Mutating a minibinder against a DUF7674 domain-containing protein

The target was a DUF7674 domain-containing protein from Gammaproteobacteria.

Target sequence: MNQVSEYVEKLKAFIPEFPDYWSSEDAAFNFGEDSTVHGVFSDFSTLIVEQLASGTLSNGEQLFSFIESVVAKGGEPANAACTCFLENILNRVPGPIDPNSFVPYLGPNSKEFCRGWDKFTGVKTNGL

Starting binder sequence: SKEKKRLIVKIDEEIFELQQQVEEIKKENGLSDEEAPGNPEAAILLTEITILKTIVVILNALP

The two are predicted to dock like this:
């Protein structure tokens, strides 16, 4: 199982329908053998942003703990989790996402990235 | 749109590759993060990274 397929399977724990979404015409980044971890996290973020915005995310603590573990390990998956997942959530604050819906769950490495993105953009995300 | 998302992801992938090149220069020359901008090759890469991040911000602000 390649790294892309491993992350699709791991992310199923947080959105059971994610593998079906990834295989559907709605996914932007499933290019088969040419897929990247960045693309996986970007398509996954689309679903999580929707759940955060609608207040329907039920696994927030577990999800952001998993993201923290990816970020803390470094390398390409950490960069993908930061730029294609955390950054995508931050780009929807202030609104439609309430920062209280996810900021309390961020681990220390995830918070460091998010603070850096706020500094770069000039946005002040509450709780960071 | 899917096209905007794909462009942003390509830019983020390029930023990652440039960051890896900066890390190689830091390792080869024994440089800290604070020292890296003083190295001419790293400075060019760091400038490219800043430009690409700015483009990502601009793209995310578009409808």
């Amino acid at each position: 199982m390649n790294q892309v397929s491993e992350y699709v399977e791991k992310l199923k724990a947080f959105i059971p329908e994610f593998p079906d979404y990834w295989s559907s015409e709605d996914a932007a980044f499933n290019f088969g053998e040419d897929s990247t971890v960045h693309g996986v996290f970007s398509d996954f973020s689309t679903l999580i942003v929707e759940q955060l915005a609608s207040g329907t995310l039920s696994n927030g603590e577990q999800l952001f703990s998993f993201i923290e573990s990816v970020v803390a390990k470094g390398g390409e998956p950490a960069n993908a989790a930061c730029t294609c997942f955390l950054e995508n959530i931050l780009n929807r604050v202030p609104g439609p996402i309430d920062p209280n819906s996810f900021v309390p769950y961020l681990g220390p490495n995830s918070k460091e990235f998010c603070r850096g993105w706020d500094k770069f953009t000039g946005v002040k995300t509450n709780g960071l | 749109s899917k096209e905007k998302k794909r462009l942003i992801v390509k830019i983020d992938e390029e930023i990652f590759e440039l960051q890896q090149q900066v890390e190689e220069i830091k390792k080869e020359n024994g440089l800290s993060d604070e020292e890296a901008p003083g190295n001419p090759e790293a400075a060019i890469l760091l400038t490219e990274i800043t430009i690409l991040k700015t483009i990502v911000v601009i793209l995310n602000a578009l409808p």

All structures and mutation effects here were inferred by a computational model rather than measured.

1. The model said that K to M at position 5, in the binder's first helix, left the interface about as strong as before. Methionine kept the lysine's contact with target F29 but gave up its hydrogen bond to target T46, suggesting that this bond contributed little. The starting design remained the running best.

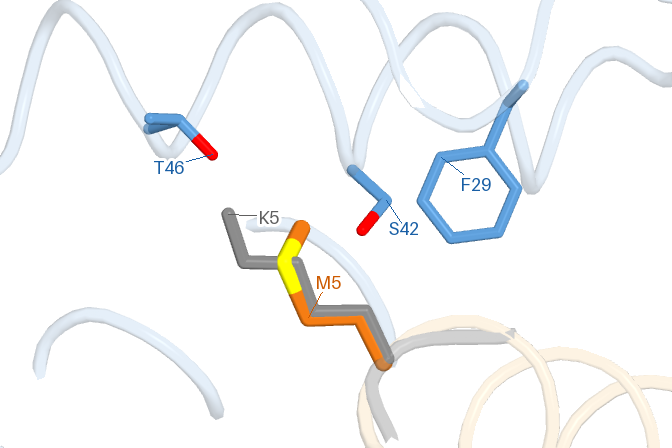
K to M at position 5 beside target F29, S42 and T46, with the old side chain gray, the new one orange and target residues blue. The close-ups each come from a single predicted structure, whose polar contacts are dashed; only those that persist from model to model count as bonds in the text.

2. Put simply, N to P at position 60, in the third helix, was predicted to make the binder stick less tightly. The asparagine had rested against target N91, whereas proline found no lasting partner. Proline also lacks the backbone NH that a helix uses for hydrogen bonding, so local distortion may have contributed. The mutation was dropped.

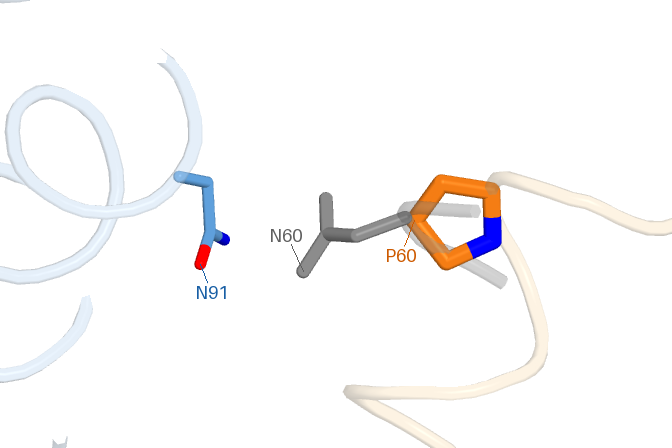
N to P at position 60, with target N91.

3. Given D to Y at position 12, in the first helix, the model expected greatly diminished binding. The aspartate had touched target T83 while sitting near the like charge of target E87. Tyrosine removed that charge, but the mutant could not be placed on the target with confidence, leaving no reliable contacts to explain the loss. It was discarded.

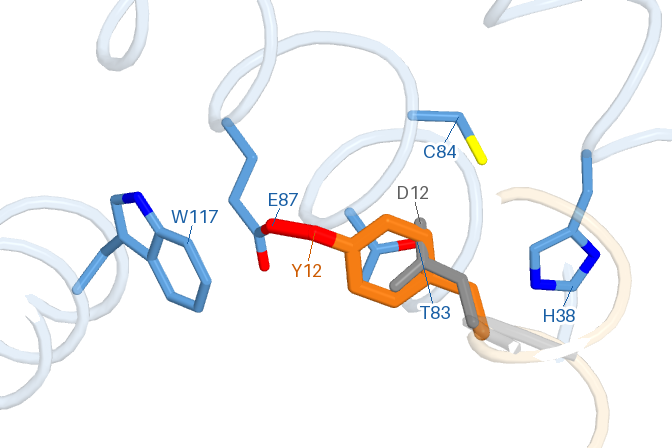
D to Y at position 12, with target H38, T83, C84, E87 and W117.

4. According to the model, K to A at position 10 together with A to K at position 61 strengthened the interface, and this mutant became the running best. The positions lay in the first and third helices, respectively, and neither held a steady contact with the target before or after. The contacts therefore did not explain the gain, and neither mutation could be credited alone.

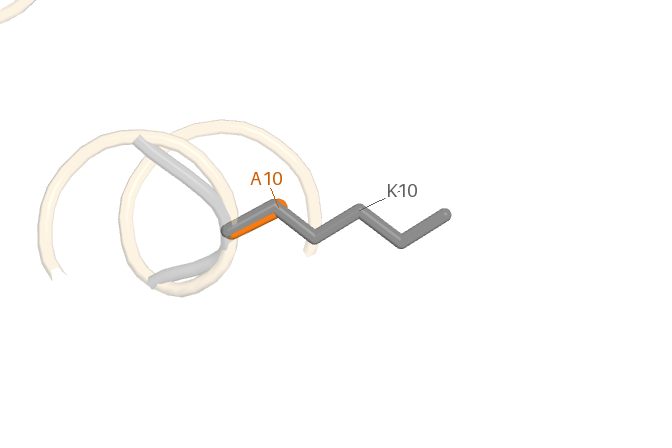
K to A at position 10, with no target residue near enough to draw.

5. In short, K to G at position 2 loosened the binder's predicted grip and was not kept. At the start of the first helix, the lysine had hydrogen-bonded to the backbone of target E25 and lain against D26 and A28 in the same loop. Glycine only grazed A28. Having no side chain, it probably offered too little surface, and its flexibility may also have frayed the helix end.

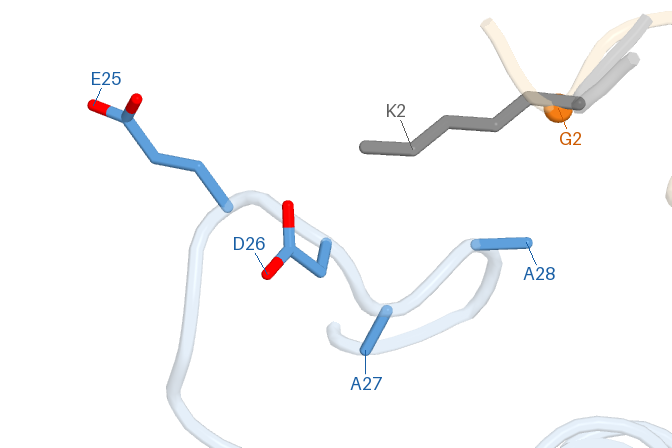
K to G at position 2, with target E25, D26, A27 and A28.

6. With K to L at position 5, the model expected diminished binding, so the lysine stayed. Leucine kept the contact with target F29 and lost the hydrogen bond to target T46, just as methionine had done without penalty. The contacts did not explain the difference, though branched leucine may have fitted less easily than flexible methionine.

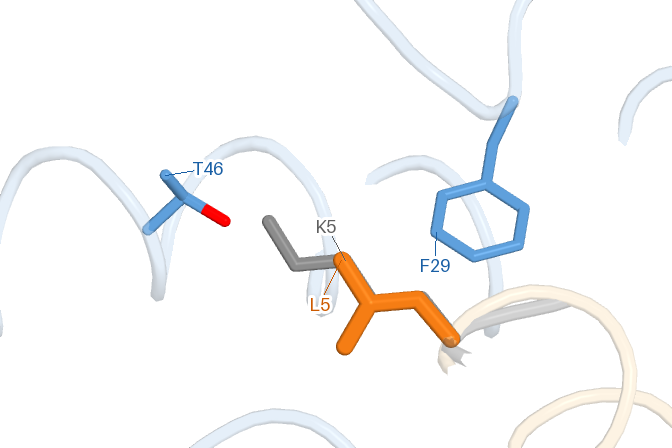
K to L at position 5, with target F29 and T46.

7. The model said that R to L at position 6, in the first helix, greatly weakened the interface. Both side chains lay against target F29 and F31, but only arginine hydrogen-bonded to the backbone of target A28. Binder K2 also lost its contact with target D26. Arginine, which was retained, seemed to secure this loop in a way that hydrophobic contact alone could not.

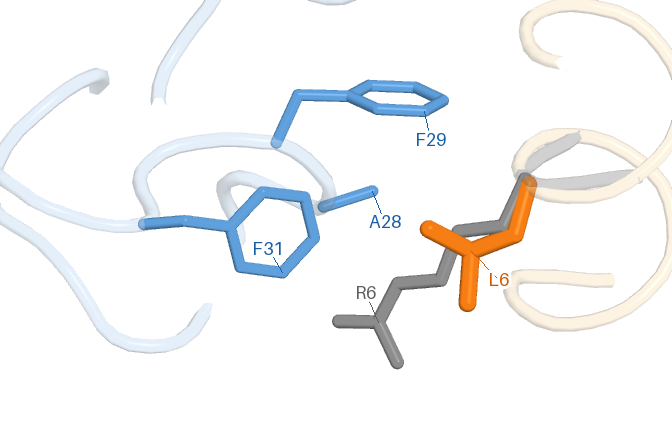
R to L at position 6, with target A28, F29 and F31.

8. Put simply, F to L at position 16 made the modelled binder stick far less tightly. From the first helix, the phenylalanine had spread across target G75, E76 and N79, while leucine no longer reached G75. A glycine leaves the backbone exposed, and a broad, flat ring probably covered that surface better than a smaller branched chain. Phenylalanine was kept.

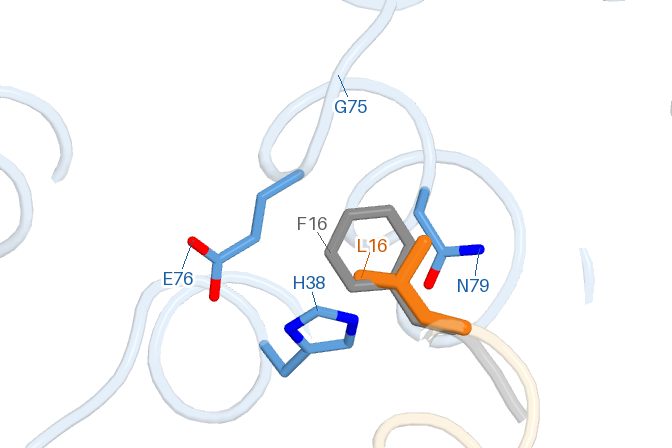
F to L at position 16, with target H38, G75, E76 and N79.

9. Given V to D at position 9, expected binding fell sharply, and the mutant was set aside. This first-helix valine had nestled among target F29, H38 and C84. Aspartate yielded no trustworthy arrangement of the complex, so its contacts were unknown. A likely cause was the cost of stripping water from a charged group to bury it in a largely nonpolar spot.

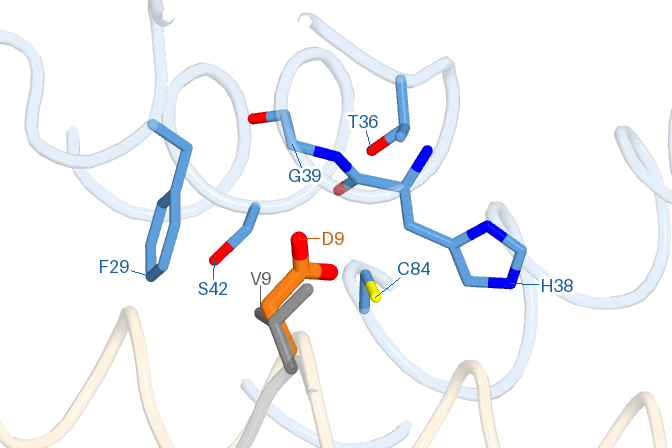
V to D at position 9, with target F29, T36, H38, G39, S42 and C84.

10. The model indicated that D to K at position 12 greatly strengthened the interface, making this mutant the running best. Where aspartate had faced target E87 with a like charge, lysine formed a salt bridge. It still touched target T83 and added hydrogen bonds to that residue's backbone and to target N88. Turning repulsion into attraction probably drove the gain, which came even though binder V9 lost contact with target C84.

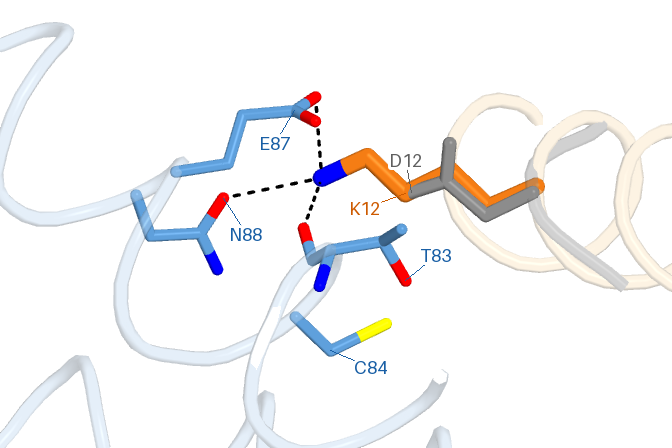
D to K at position 12, with target T83, C84, E87 and N88.

11. In plain terms, K to I at position 12 plus N to S at position 60 was predicted to loosen binding. Isoleucine sat against target T83 and C84 but lost the lysine's salt bridge and hydrogen bonds. Serine hydrogen-bonded to target N91, which asparagine had by then only brushed. Elsewhere, binder F16 lost target G75, and binder Q19 lost its hydrogen bond to target N79. Removing the lysine was a plausible cause, but the mutations were not tested separately, and neither was kept.

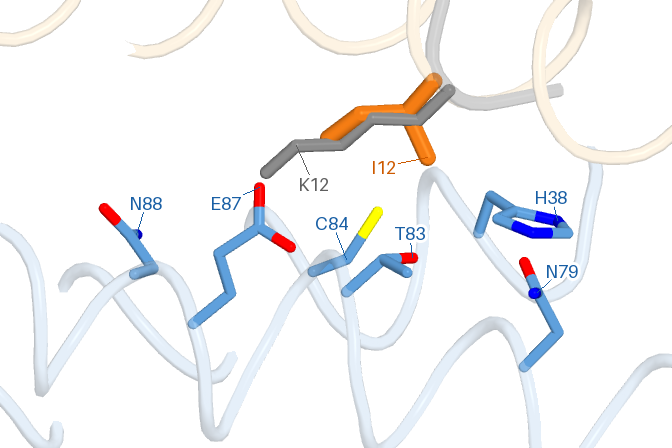
K to I at position 12, with target H38, N79, T83, C84, E87 and N88.

12. Given K to M at position 12, the model expected much poorer binding. Methionine lay along target T83 and E87 without a salt bridge or hydrogen bonds, and a restored contact between binder V9 and target C84 did not compensate. Since methionine roughly mimics lysine's shape, this pointed to the charged amino group as the valuable part. Lysine stayed.

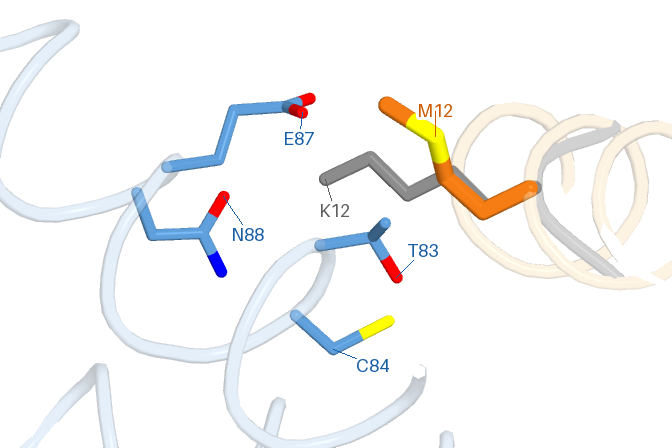
K to M at position 12, with target T83, C84, E87 and N88.

13. The model said that K to A at position 5 left the interface essentially intact, and the running best was unchanged. By this stage the lysine touched target F29 without bonding to target T46, and alanine still reached F29. A long side chain therefore seemed unnecessary here.

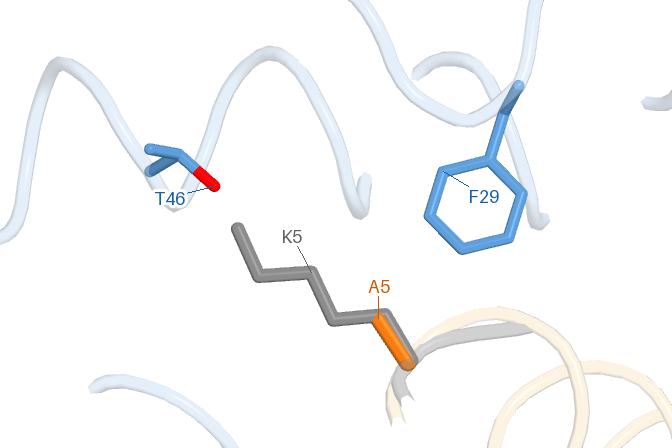
K to A at position 5, with target F29 and T46.

14. Put simply, K to N at position 2 left the binder predicted to stick about as before. Asparagine kept contact with target A28 but lost target D26 and the hydrogen bonds to the backbone of target E25 and A27. Those bonds appeared dispensable, so the earlier glycine penalty more likely reflected lost packing or added flexibility. The mutation was not adopted.

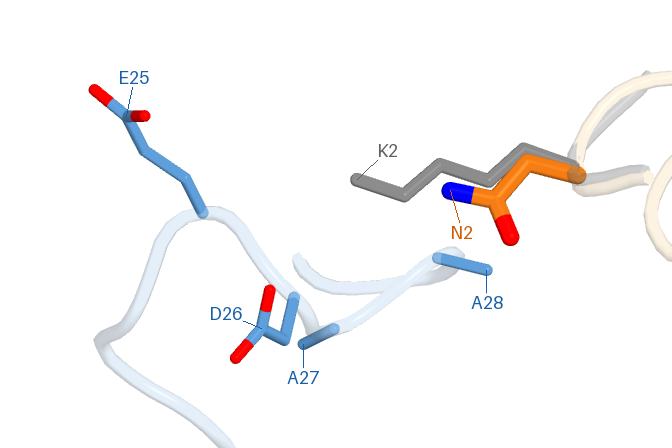
K to N at position 2, with target E25, D26, A27 and A28.

15. Given T to I at position 54 and N to T at position 60, the model expected essentially unaltered binding. Both third-helix positions went from glancing to fuller contact, isoleucine with target F120 and threonine with target N91. Either the extra packing was worth little or the effects offset each other. Neither mutation was carried forward.

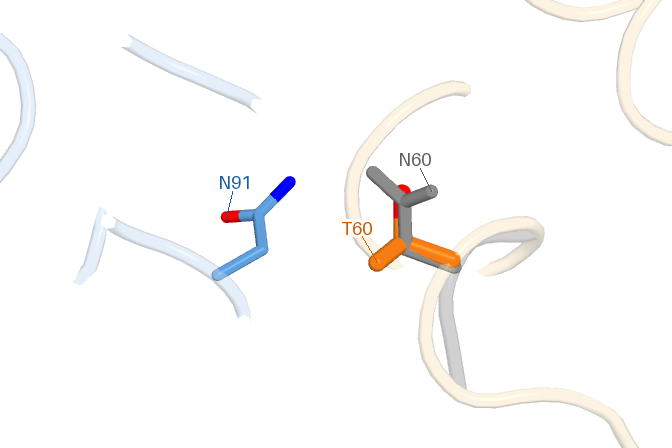
N to T at position 60, with target N91.

16. By the model's account, K to F at position 2 left the interface about equally strong. The ring lay against target D26, A27 and A28 without the lysine's hydrogen bonds to the loop backbone. As with asparagine, this suggested a site that accepted quite different side chains. The running best stood.

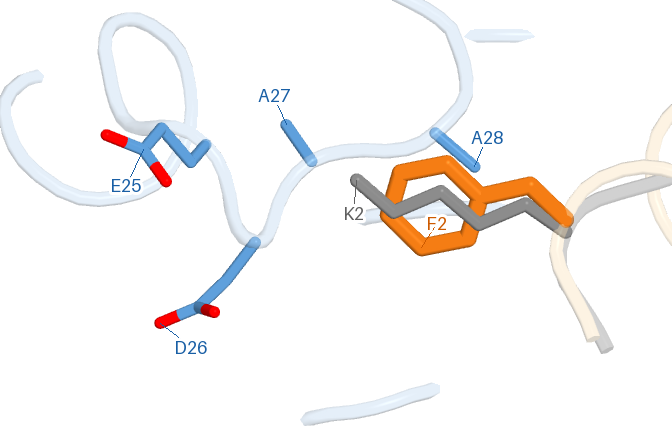
K to F at position 2, with target E25, D26, A27 and A28.

17. In short, N to D at position 60 made little difference to the predicted grip and was not kept. Aspartate made fuller contact with target N91 than asparagine had and formed a salt bridge with target R92. Charged groups give up favorable interactions with water when they pair, which may have cancelled the benefit here.

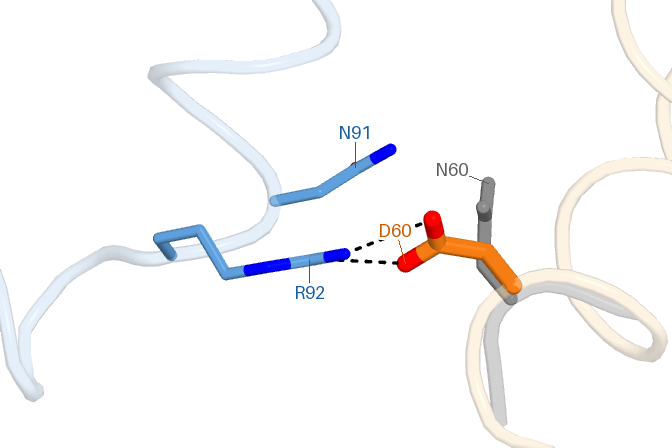
N to D at position 60, with target N91 and R92.

18. With K to Y at position 12, the model expected greatly diminished binding. Tyrosine pressed against target T83, C84 and E87 and hydrogen-bonded to E87, but the salt bridge and the bonds to target T83 and N88 were gone. A neutral hydroxyl on a bulky ring was apparently no substitute for the charged tip of lysine, which was retained.

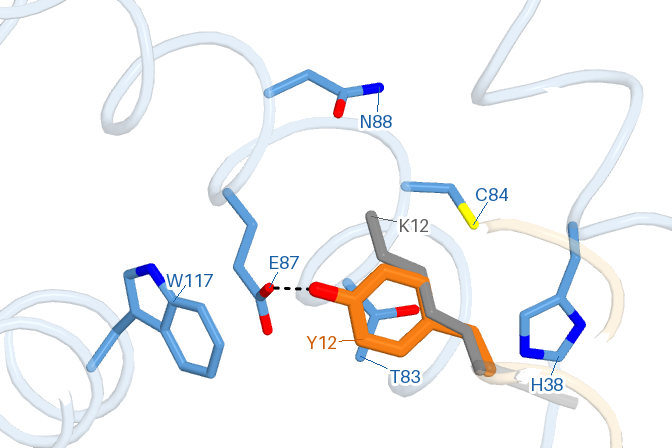
K to Y at position 12, with target H38, T83, C84, E87, N88 and W117.

19. The model said that Q to S at position 19, in the first helix, left interface strength about the same. The shorter serine lost glutamine's hydrogen bond to target N79 and had no consistent target contact, while binder K12 gained one with target C84. The bond was either minor or compensated for, and the running best did not change.

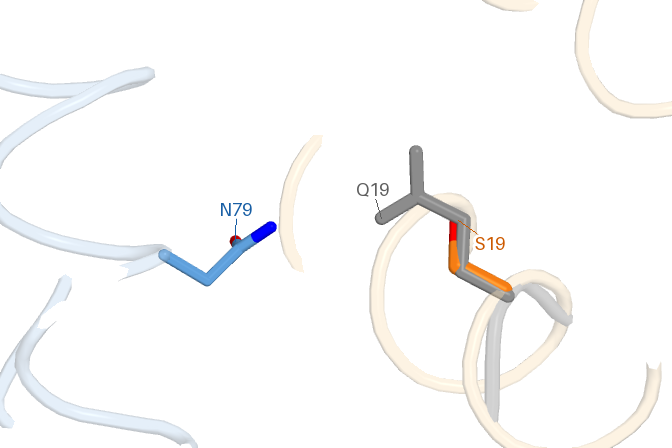
Q to S at position 19, with target N79.

The best design overall was mutant 10, which carried K to A at position 10, D to K at position 12 and A to K at position 61. It had a confidently modelled interface and was predicted to bind far better than the starting design.

Final binder sequence: SKEKKRLIVAIKEEIFELQQQVEEIKKENGLSDEEAPGNPEAAILLTEITILKTIVVILNKLP

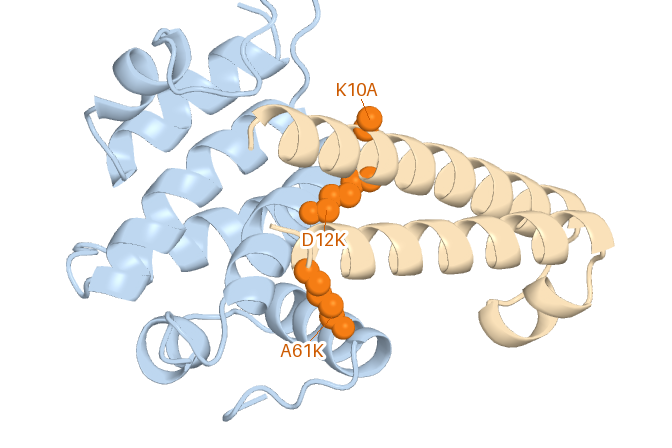
The final complex, with the target pale blue, the binder pale orange and side chains that differ from the start as orange spheres.

The predictions favored a binder anchored by its first helix. The clearest preference was for lysine at position 12, pairing with target E87 and hydrogen-bonding to target T83 and N88. They also favored arginine at position 6 against the target's A28 backbone, F29 and F31, a small hydrophobic residue such as valine at position 9 against target F29 and H38, and an aromatic ring at position 16 over target G75, E76 and N79. Binder E13 met target T36 and H38, and binder K53 and V57 lay against target W117 and F120, but their importance went untested.

Binder A10 and K61 were favored as a pair, for reasons the contacts did not reveal. Positions 2, 5, 19 and 60 tolerated some substitutions with little change in predicted binding, as did position 54 in a double mutant. The choices to avoid, by these predictions, were acidic or uncharged residues at position 12, aspartate at 9, leucine at 5, 6 or 16, and the helix-disrupting glycine at 2 and proline at 60.